Student: How does a small protein grip a site made largely of nonpolar strand residues, with charges scattered among and around them? The target is an exonuclease domain-containing protein from Chryseobacterium, possibly just one domain of it.

Target sequence: MKTTDEILIVDLEATCWDNDRIPHGQKVDIIEIGICRLNIISRAISRKQSIYVIPERSEINRFCTNLTGITPQLIEEKGMYF

Starting minibinder: SLEAAIEAALELLDNGEDLDTEPFDEEDVELSVEYGDAVIYFTKDGRVVYVTDKNGRVRQVFLAKN

Predicted starting complex, target first:
Amino acid sequence: MKTTDEILIVDLEATCWDNDRIPHGQKVDIIEIGICRLNIISRAISRKQSIYVIPERSEINRFCTNLTGITPQLIEEKGMYF
Amino acid sequence: SLEAAIEAALELLDNGEDLDTEPFDEEDVELSVEYGDAVIYFTKDGRVVYVTDKNGRVRQVFLAKN
């Protein structure tokens, strides 16, 4: 009775820069993990969740916020450390 | 965005394509998070992602490109 009818969809957002020009001393860091379930038969989507992550190796600049919708304030309020 | 990832997955299903991903070598994982009875493992830069159940068995995951 076990099936592969349900998969997880994962979408990651990370710190990013105009023209991919990473400032010296900074590295790409994940800042959001979006997750949900997809039933591939019924096409149902369920249990959507966003998990925010505090970047330790870079900062969220205005370009990144504009592209992702994620502000430094949102990360300060809801981000977790790993 | 998660919404774009959902649309991409549904489009692949409409085209009759598989959504499977292959397992990844656990040695490169830096971070993990829990999601229900699953654990999501990934690198800090988001290049590698895989998912297991609570017993450590790999589950199918569709990872959207950004």
């Amino acid at each position: 009775m076990k099936t592969t009818d349900e998969i997880l969809i994962v979408d990651l957002e990370a710190t990013c820069w105009d023209n991919d020009r990473i400032p010296h001393g900074q590295k790409v860091d994940i800042i959001e993990i979006g997750i949900c379930r997809l039933n591939i038969i019924s096409r149902a989507i369920s249990r959507k969740q966003s998990i925010y992550v505090i970047p330790e190796r870079s900062e969220i600049n205005r370009f990144c916020t504009n592209l992702t919708g994620i502000t430094p304030q949102l990360i300060e309020e809801k981000g977790m450390y790993f | 965005s998660l919404e774009a990832a959902i649309e991409a997955a549904l489009e692949l299903l409409d085209n009759g394509e598989d959504l499977d991903t292959e397992p990844f070598d656990e040695e490169d994982v830096e971070l993990s998070v829990e999601y229900g009875d699953a654990v999501i493992y990934f690198t800090k830069d988001g290049r590698v992602v895989y998912v297991t159940d609570k017993n450590g068995r790999v589950r199918q995951v569709f990872l959207a490109k950004n």

Tutor: It has to cover the nonpolar side chains while satisfying the polar groups it buries. Every structure here, and every gain, loss or tie, is a computed estimate rather than a measurement.

Student: What does the binder substitution p.Leu31Ile do?

Tutor: Predicted affinity is lower. Either side chain rests against target Phe82, but binder Val33 and Val49 lose contacts with target Ile33 and Leu12. Branching nearer the backbone may disturb the surrounding fit.

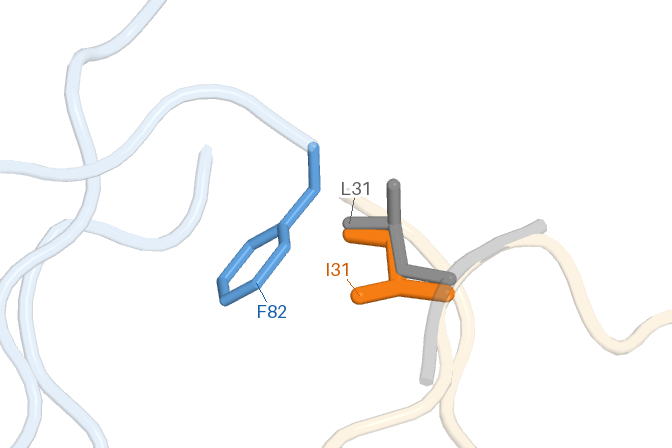
The p.Leu31Ile site beside target Phe82, with the old side chain gray, the new one orange and target residues blue. Only one of the repeated predictions is pictured each time, with dashes for its possible hydrogen bonds; the description keeps to bonds found in a majority of the models.

Student: And p.Ser1Arg?

Tutor: The score is essentially unchanged. Backbone hydrogen bonds to target Asp11 and Glu13 persist, and an added one to the backbone of target Thr68 brings no evident benefit.

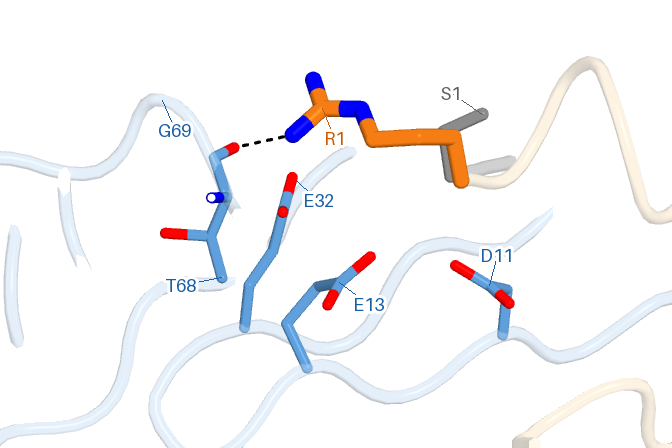
A view of p.Ser1Arg with target Asp11, Glu13 and Thr68.

Student: What about p.Thr43Trp?

Tutor: The calculation disfavors it. Like threonine, tryptophan only grazes target Ile30, while binder Val33, Val49 and Val61 lose contacts. The bulk apparently finds nothing to fill.

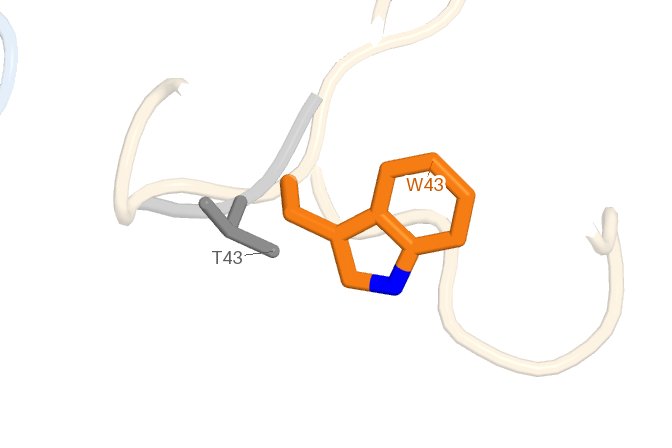
The p.Thr43Trp site, with no target residue near enough to draw.

Student: How does p.Asp37Trp fare?

Tutor: It is inferior by the score. Aspartate hardly reaches target Arg37, whereas tryptophan lies against target Leu8, Ile35, Arg37 and Arg47 and hydrogen-bonds to Gln49. However, the binder shifts, and its Val33 and Tyr35 lose nonpolar contacts, perhaps outweighing the gains.

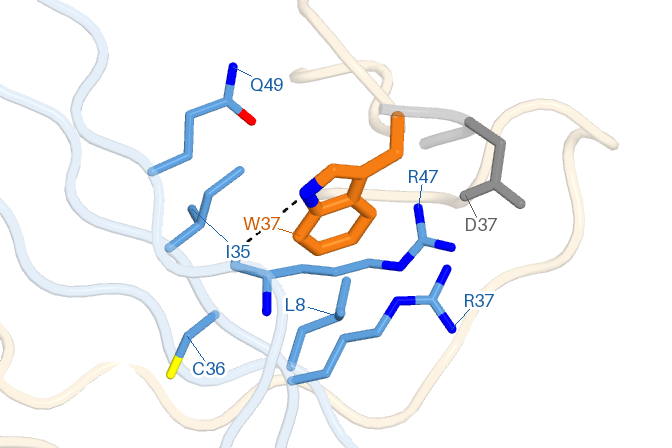
Target Leu8, Ile35, Arg37, Arg47 and Gln49 around p.Asp37Trp, with the old binder overlaid on the new pose.

Student: And p.Leu63Tyr?

Tutor: Predicted binding is weaker. Tyrosine keeps leucine's contact with target Val10 and adds Leu12, so the contacts don't explain the decline.

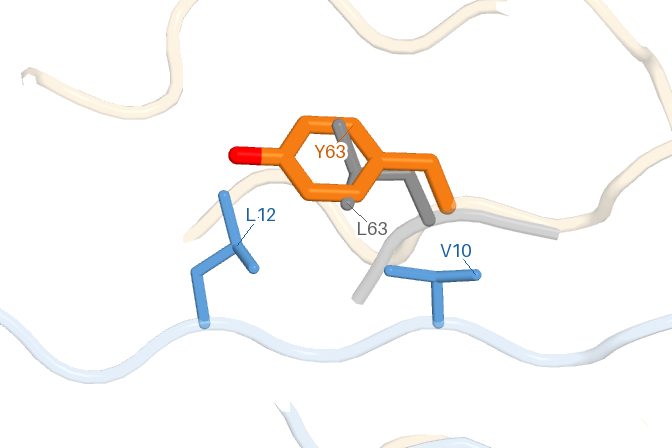
A view of p.Leu63Tyr with target Val10 and Leu12.

Student: What happens with p.Asp14Asn?

Tutor: Predicted affinity is lower. A salt bridge to target Arg43 becomes a hydrogen bond from a neutral amide, suggesting that the negative charge matters.

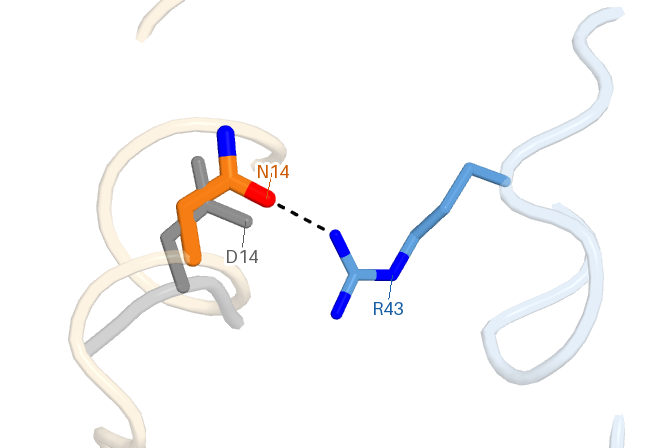
The p.Asp14Asn site next to target Arg43.

Student: And p.Tyr35Phe?

Tutor: This is disfavored by the calculation. The ring still meets target Leu8, Ile35 and Gln49, but loses Cys36, Arg37 and the hydrogen bond to the Arg47 backbone. Nothing seems to compensate.

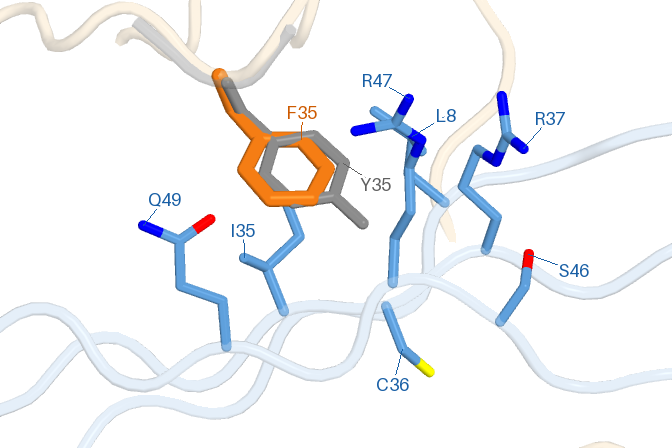
Target Leu8, Ile35, Arg47 and Gln49 around p.Tyr35Phe.

Student: What about p.Ile6Lys, in the binder's helix?

Tutor: Predicted binding weakens. Isoleucine nestles against target Ile9, Cys36 and Ile45. Lysine keeps only Ile45 of these and hydrogen-bonds to the target's Arg43 backbone, probably a poor exchange on a nonpolar patch.

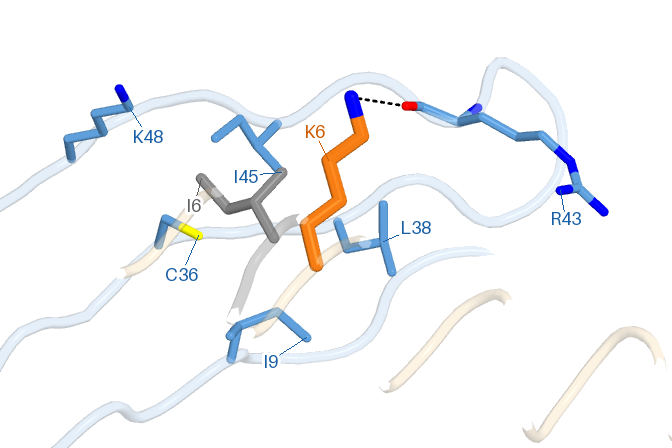
A view of p.Ile6Lys with target Ile9, Cys36, Arg43 and Ile45.

Student: And p.Gly46Arg?

Tutor: It is far superior by the score. Glycine only brushes target Leu12 and Ile30. From the same loop position, arginine forms a salt bridge with target Asp29 and lies against Ile30 and Phe82, so both its charged tip and its carbon stem plausibly help, despite the like charge of target Arg57 nearby. Binder Asp45 gains a salt bridge to that arginine, while binder Lys44 loses its contacts. This design replaces the start as the current lead.

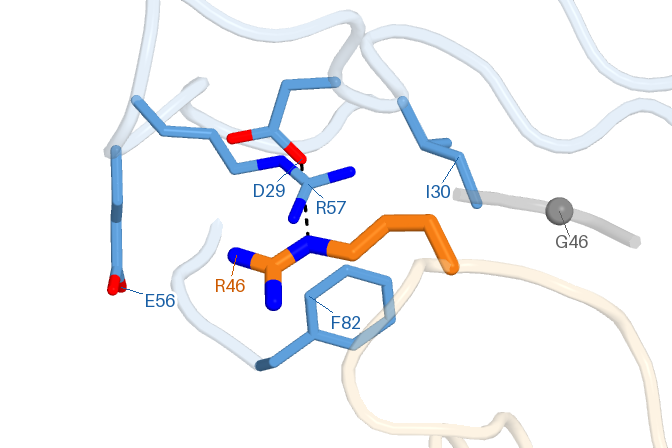
Target Asp29, Ile30, Glu56, Arg57 and Phe82 around p.Gly46Arg, with the old binder overlaid on the new pose.

Student: On that background, what does p.Leu63Lys do?

Tutor: Predicted affinity is much lower. Lysine scarcely reaches target Val10, which leucine covered, and binder Ala64 loses its backbone hydrogen bond to that residue. Together with the tyrosine trial, this suggests a preference for a moderately sized nonpolar side chain.

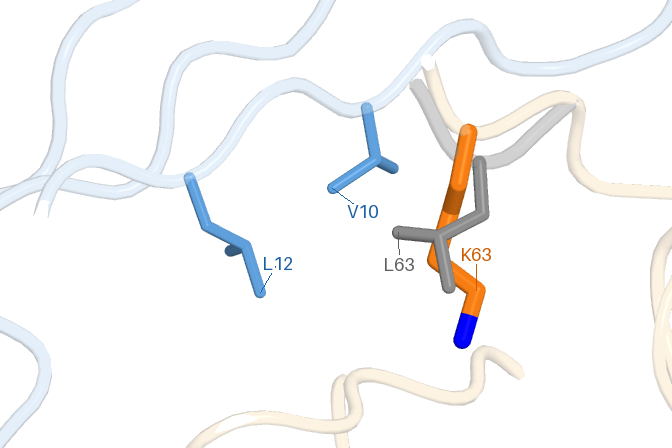
The p.Leu63Lys site beside target Val10 and Leu12.

Student: And p.Phe62Ile?

Tutor: The calculation strongly disfavors it. Backbone pairing with target Leu8 and Val10 survives, but the side chain touches target Ile7 instead of Ile9. The aromatic ring may cover this strand more effectively.

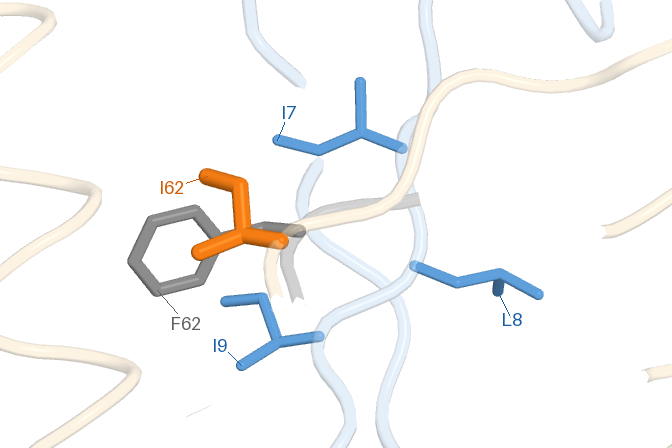
A view of p.Phe62Ile with target Ile7, Leu8 and Ile9.

Student: What about p.Glu3Gln?

Tutor: Predicted binding stays about level, and the current lead stands. A salt bridge to target Lys48 becomes a hydrogen bond. Unlike at binder position 14, the charge appears dispensable.

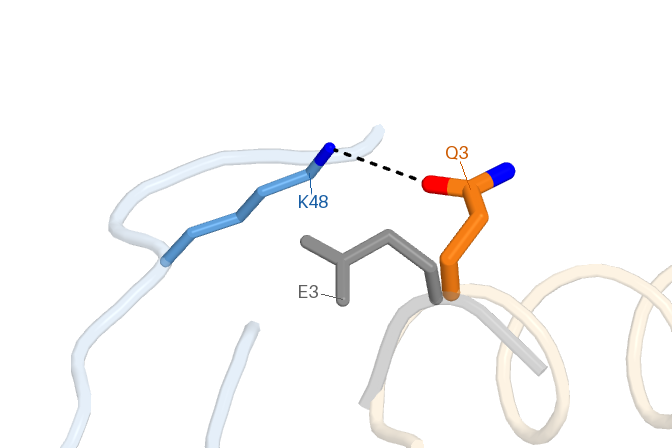
The p.Glu3Gln site next to target Lys48.

Student: And p.Val48Ile?

Tutor: It is far inferior by the score. Valine's marginal contact with target Leu12 disappears, and binder Val33 leaves target Ile33. These small changes don't account for so large a drop.

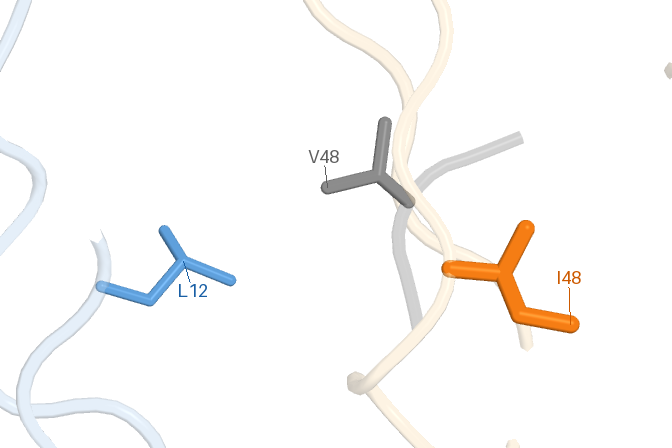
A view of p.Val48Ile with target Leu12.

Student: How does p.Gln60Ala fare?

Tutor: Predicted affinity falls sharply. Alanine still touches target Ile7 and pairs with the Leu8 backbone. Elsewhere, binder Asp45 loses its salt bridge and binder Arg59 approaches the like-charged target Arg37, but the local contacts leave the cause unclear.

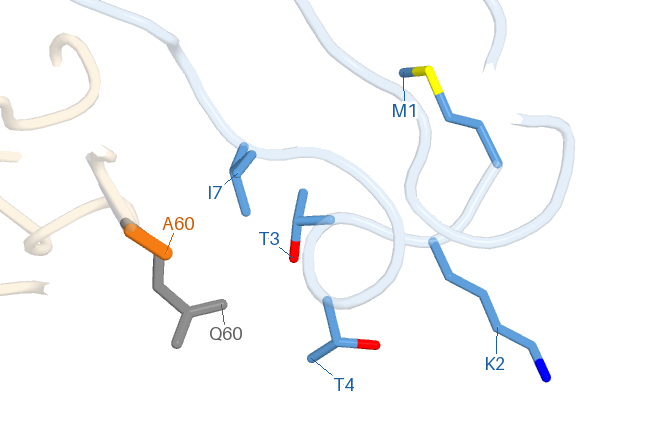
The p.Gln60Ala site with target Met1, Lys2, Thr3, Thr4 and Ile7.

Student: And p.Arg46Asn?

Tutor: Predicted binding is much weaker. The salt bridge to target Asp29 and the contacts with Ile30 and Phe82 all vanish. Asparagine, like glycine, presumably lacks the necessary reach and charge.

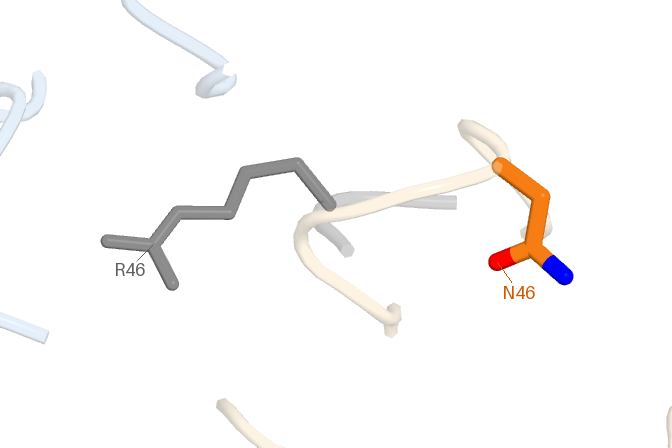
The p.Arg46Asn site, with the old binder overlaid on the new pose and no target residue near enough to draw.

Student: What about p.Leu2Arg?

Tutor: It is heavily disfavored by the calculation. Arginine retains most of leucine's contacts and adds hydrogen bonds to target Ser50 and the Gln49 backbone, but loses Gly34. Placing a positive charge against target Ile35, Cys36 and Lys48 may cost more than those bonds repay.

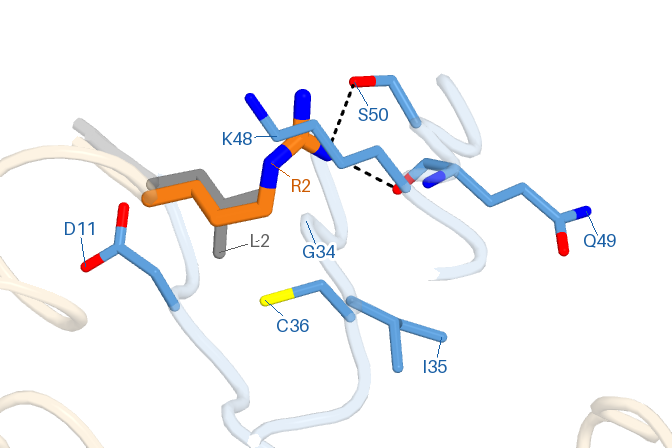
Target Gly34, Ile35, Cys36, Lys48, Gln49 and Ser50 around p.Leu2Arg.

Student: And p.Tyr35Met?

Tutor: Predicted affinity is higher, and this becomes the current lead. Methionine gives up target Leu8, Arg37 and the hydrogen bond to Arg47, but keeps Ile35 and Gln49, reaches Ile33, Ser50 and Ile51, and hydrogen-bonds to Gln49 through its own backbone. Binder Asp37 also gains salt bridges to target Arg37 and Arg47. Tyrosine's hydroxyl thus seems replaceable when new contacts compensate, which a flexible chain may manage better than phenylalanine's rigid ring.

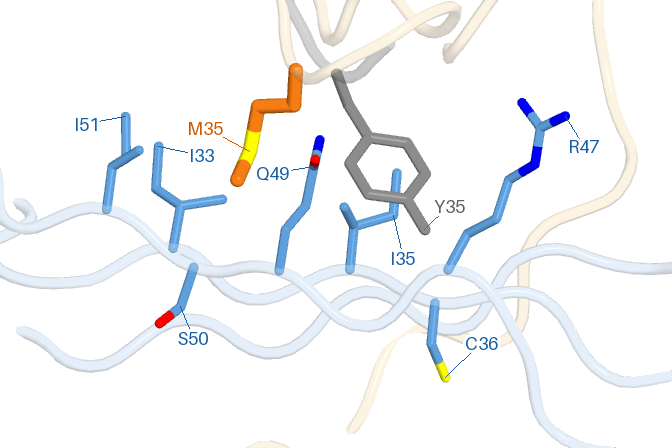
A view of p.Tyr35Met with target Ile33, Ile35, Gln49, Ser50 and Ile51.

Student: Which design is best overall?

Tutor: The one carrying p.Gly46Arg and p.Tyr35Met. It is far superior to the start by the score, and its interface is predicted with confidence.

Final sequence: SLEAAIEAALELLDNGEDLDTEPFDEEDVELSVEMGDAVIYFTKDRRVVYVTDKNGRVRQVFLAKN

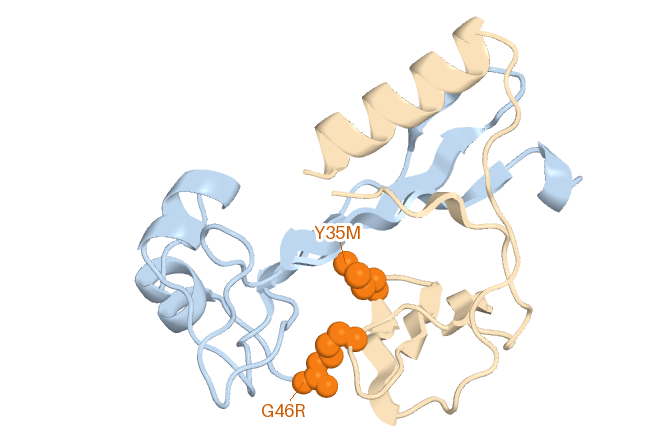
The whole final complex, with the target pale blue, the binder pale orange and the side chains changed by p.Gly46Arg and p.Tyr35Met as orange spheres.

Student: So what does this target want from a binder?

Tutor: The predictions favor backbone pairing of binder Gln60, Phe62 and Ala64 with target Leu8 and Val10, supported by nonpolar side chains. On the binder, that means aromatic Phe62 against target Ile9, Leu63 against Val10, Leu2 and Ile6 around Cys36, Leu31 against Phe82, and flexible Met35 across Ile33, Ile35 and Ile51. They also favor a long, positive side chain at binder position 46 to reach target Asp29, and an acid at binder position 14 for target Arg43.

Binder positions 1 and 3 tolerate the changes tried, while Val48 and Gln60 are best kept, for unclear reasons. The calculations argue against positive charges at binder positions 2, 6 and 63, and against larger rings at 37, 43 and 63, even where these add contacts.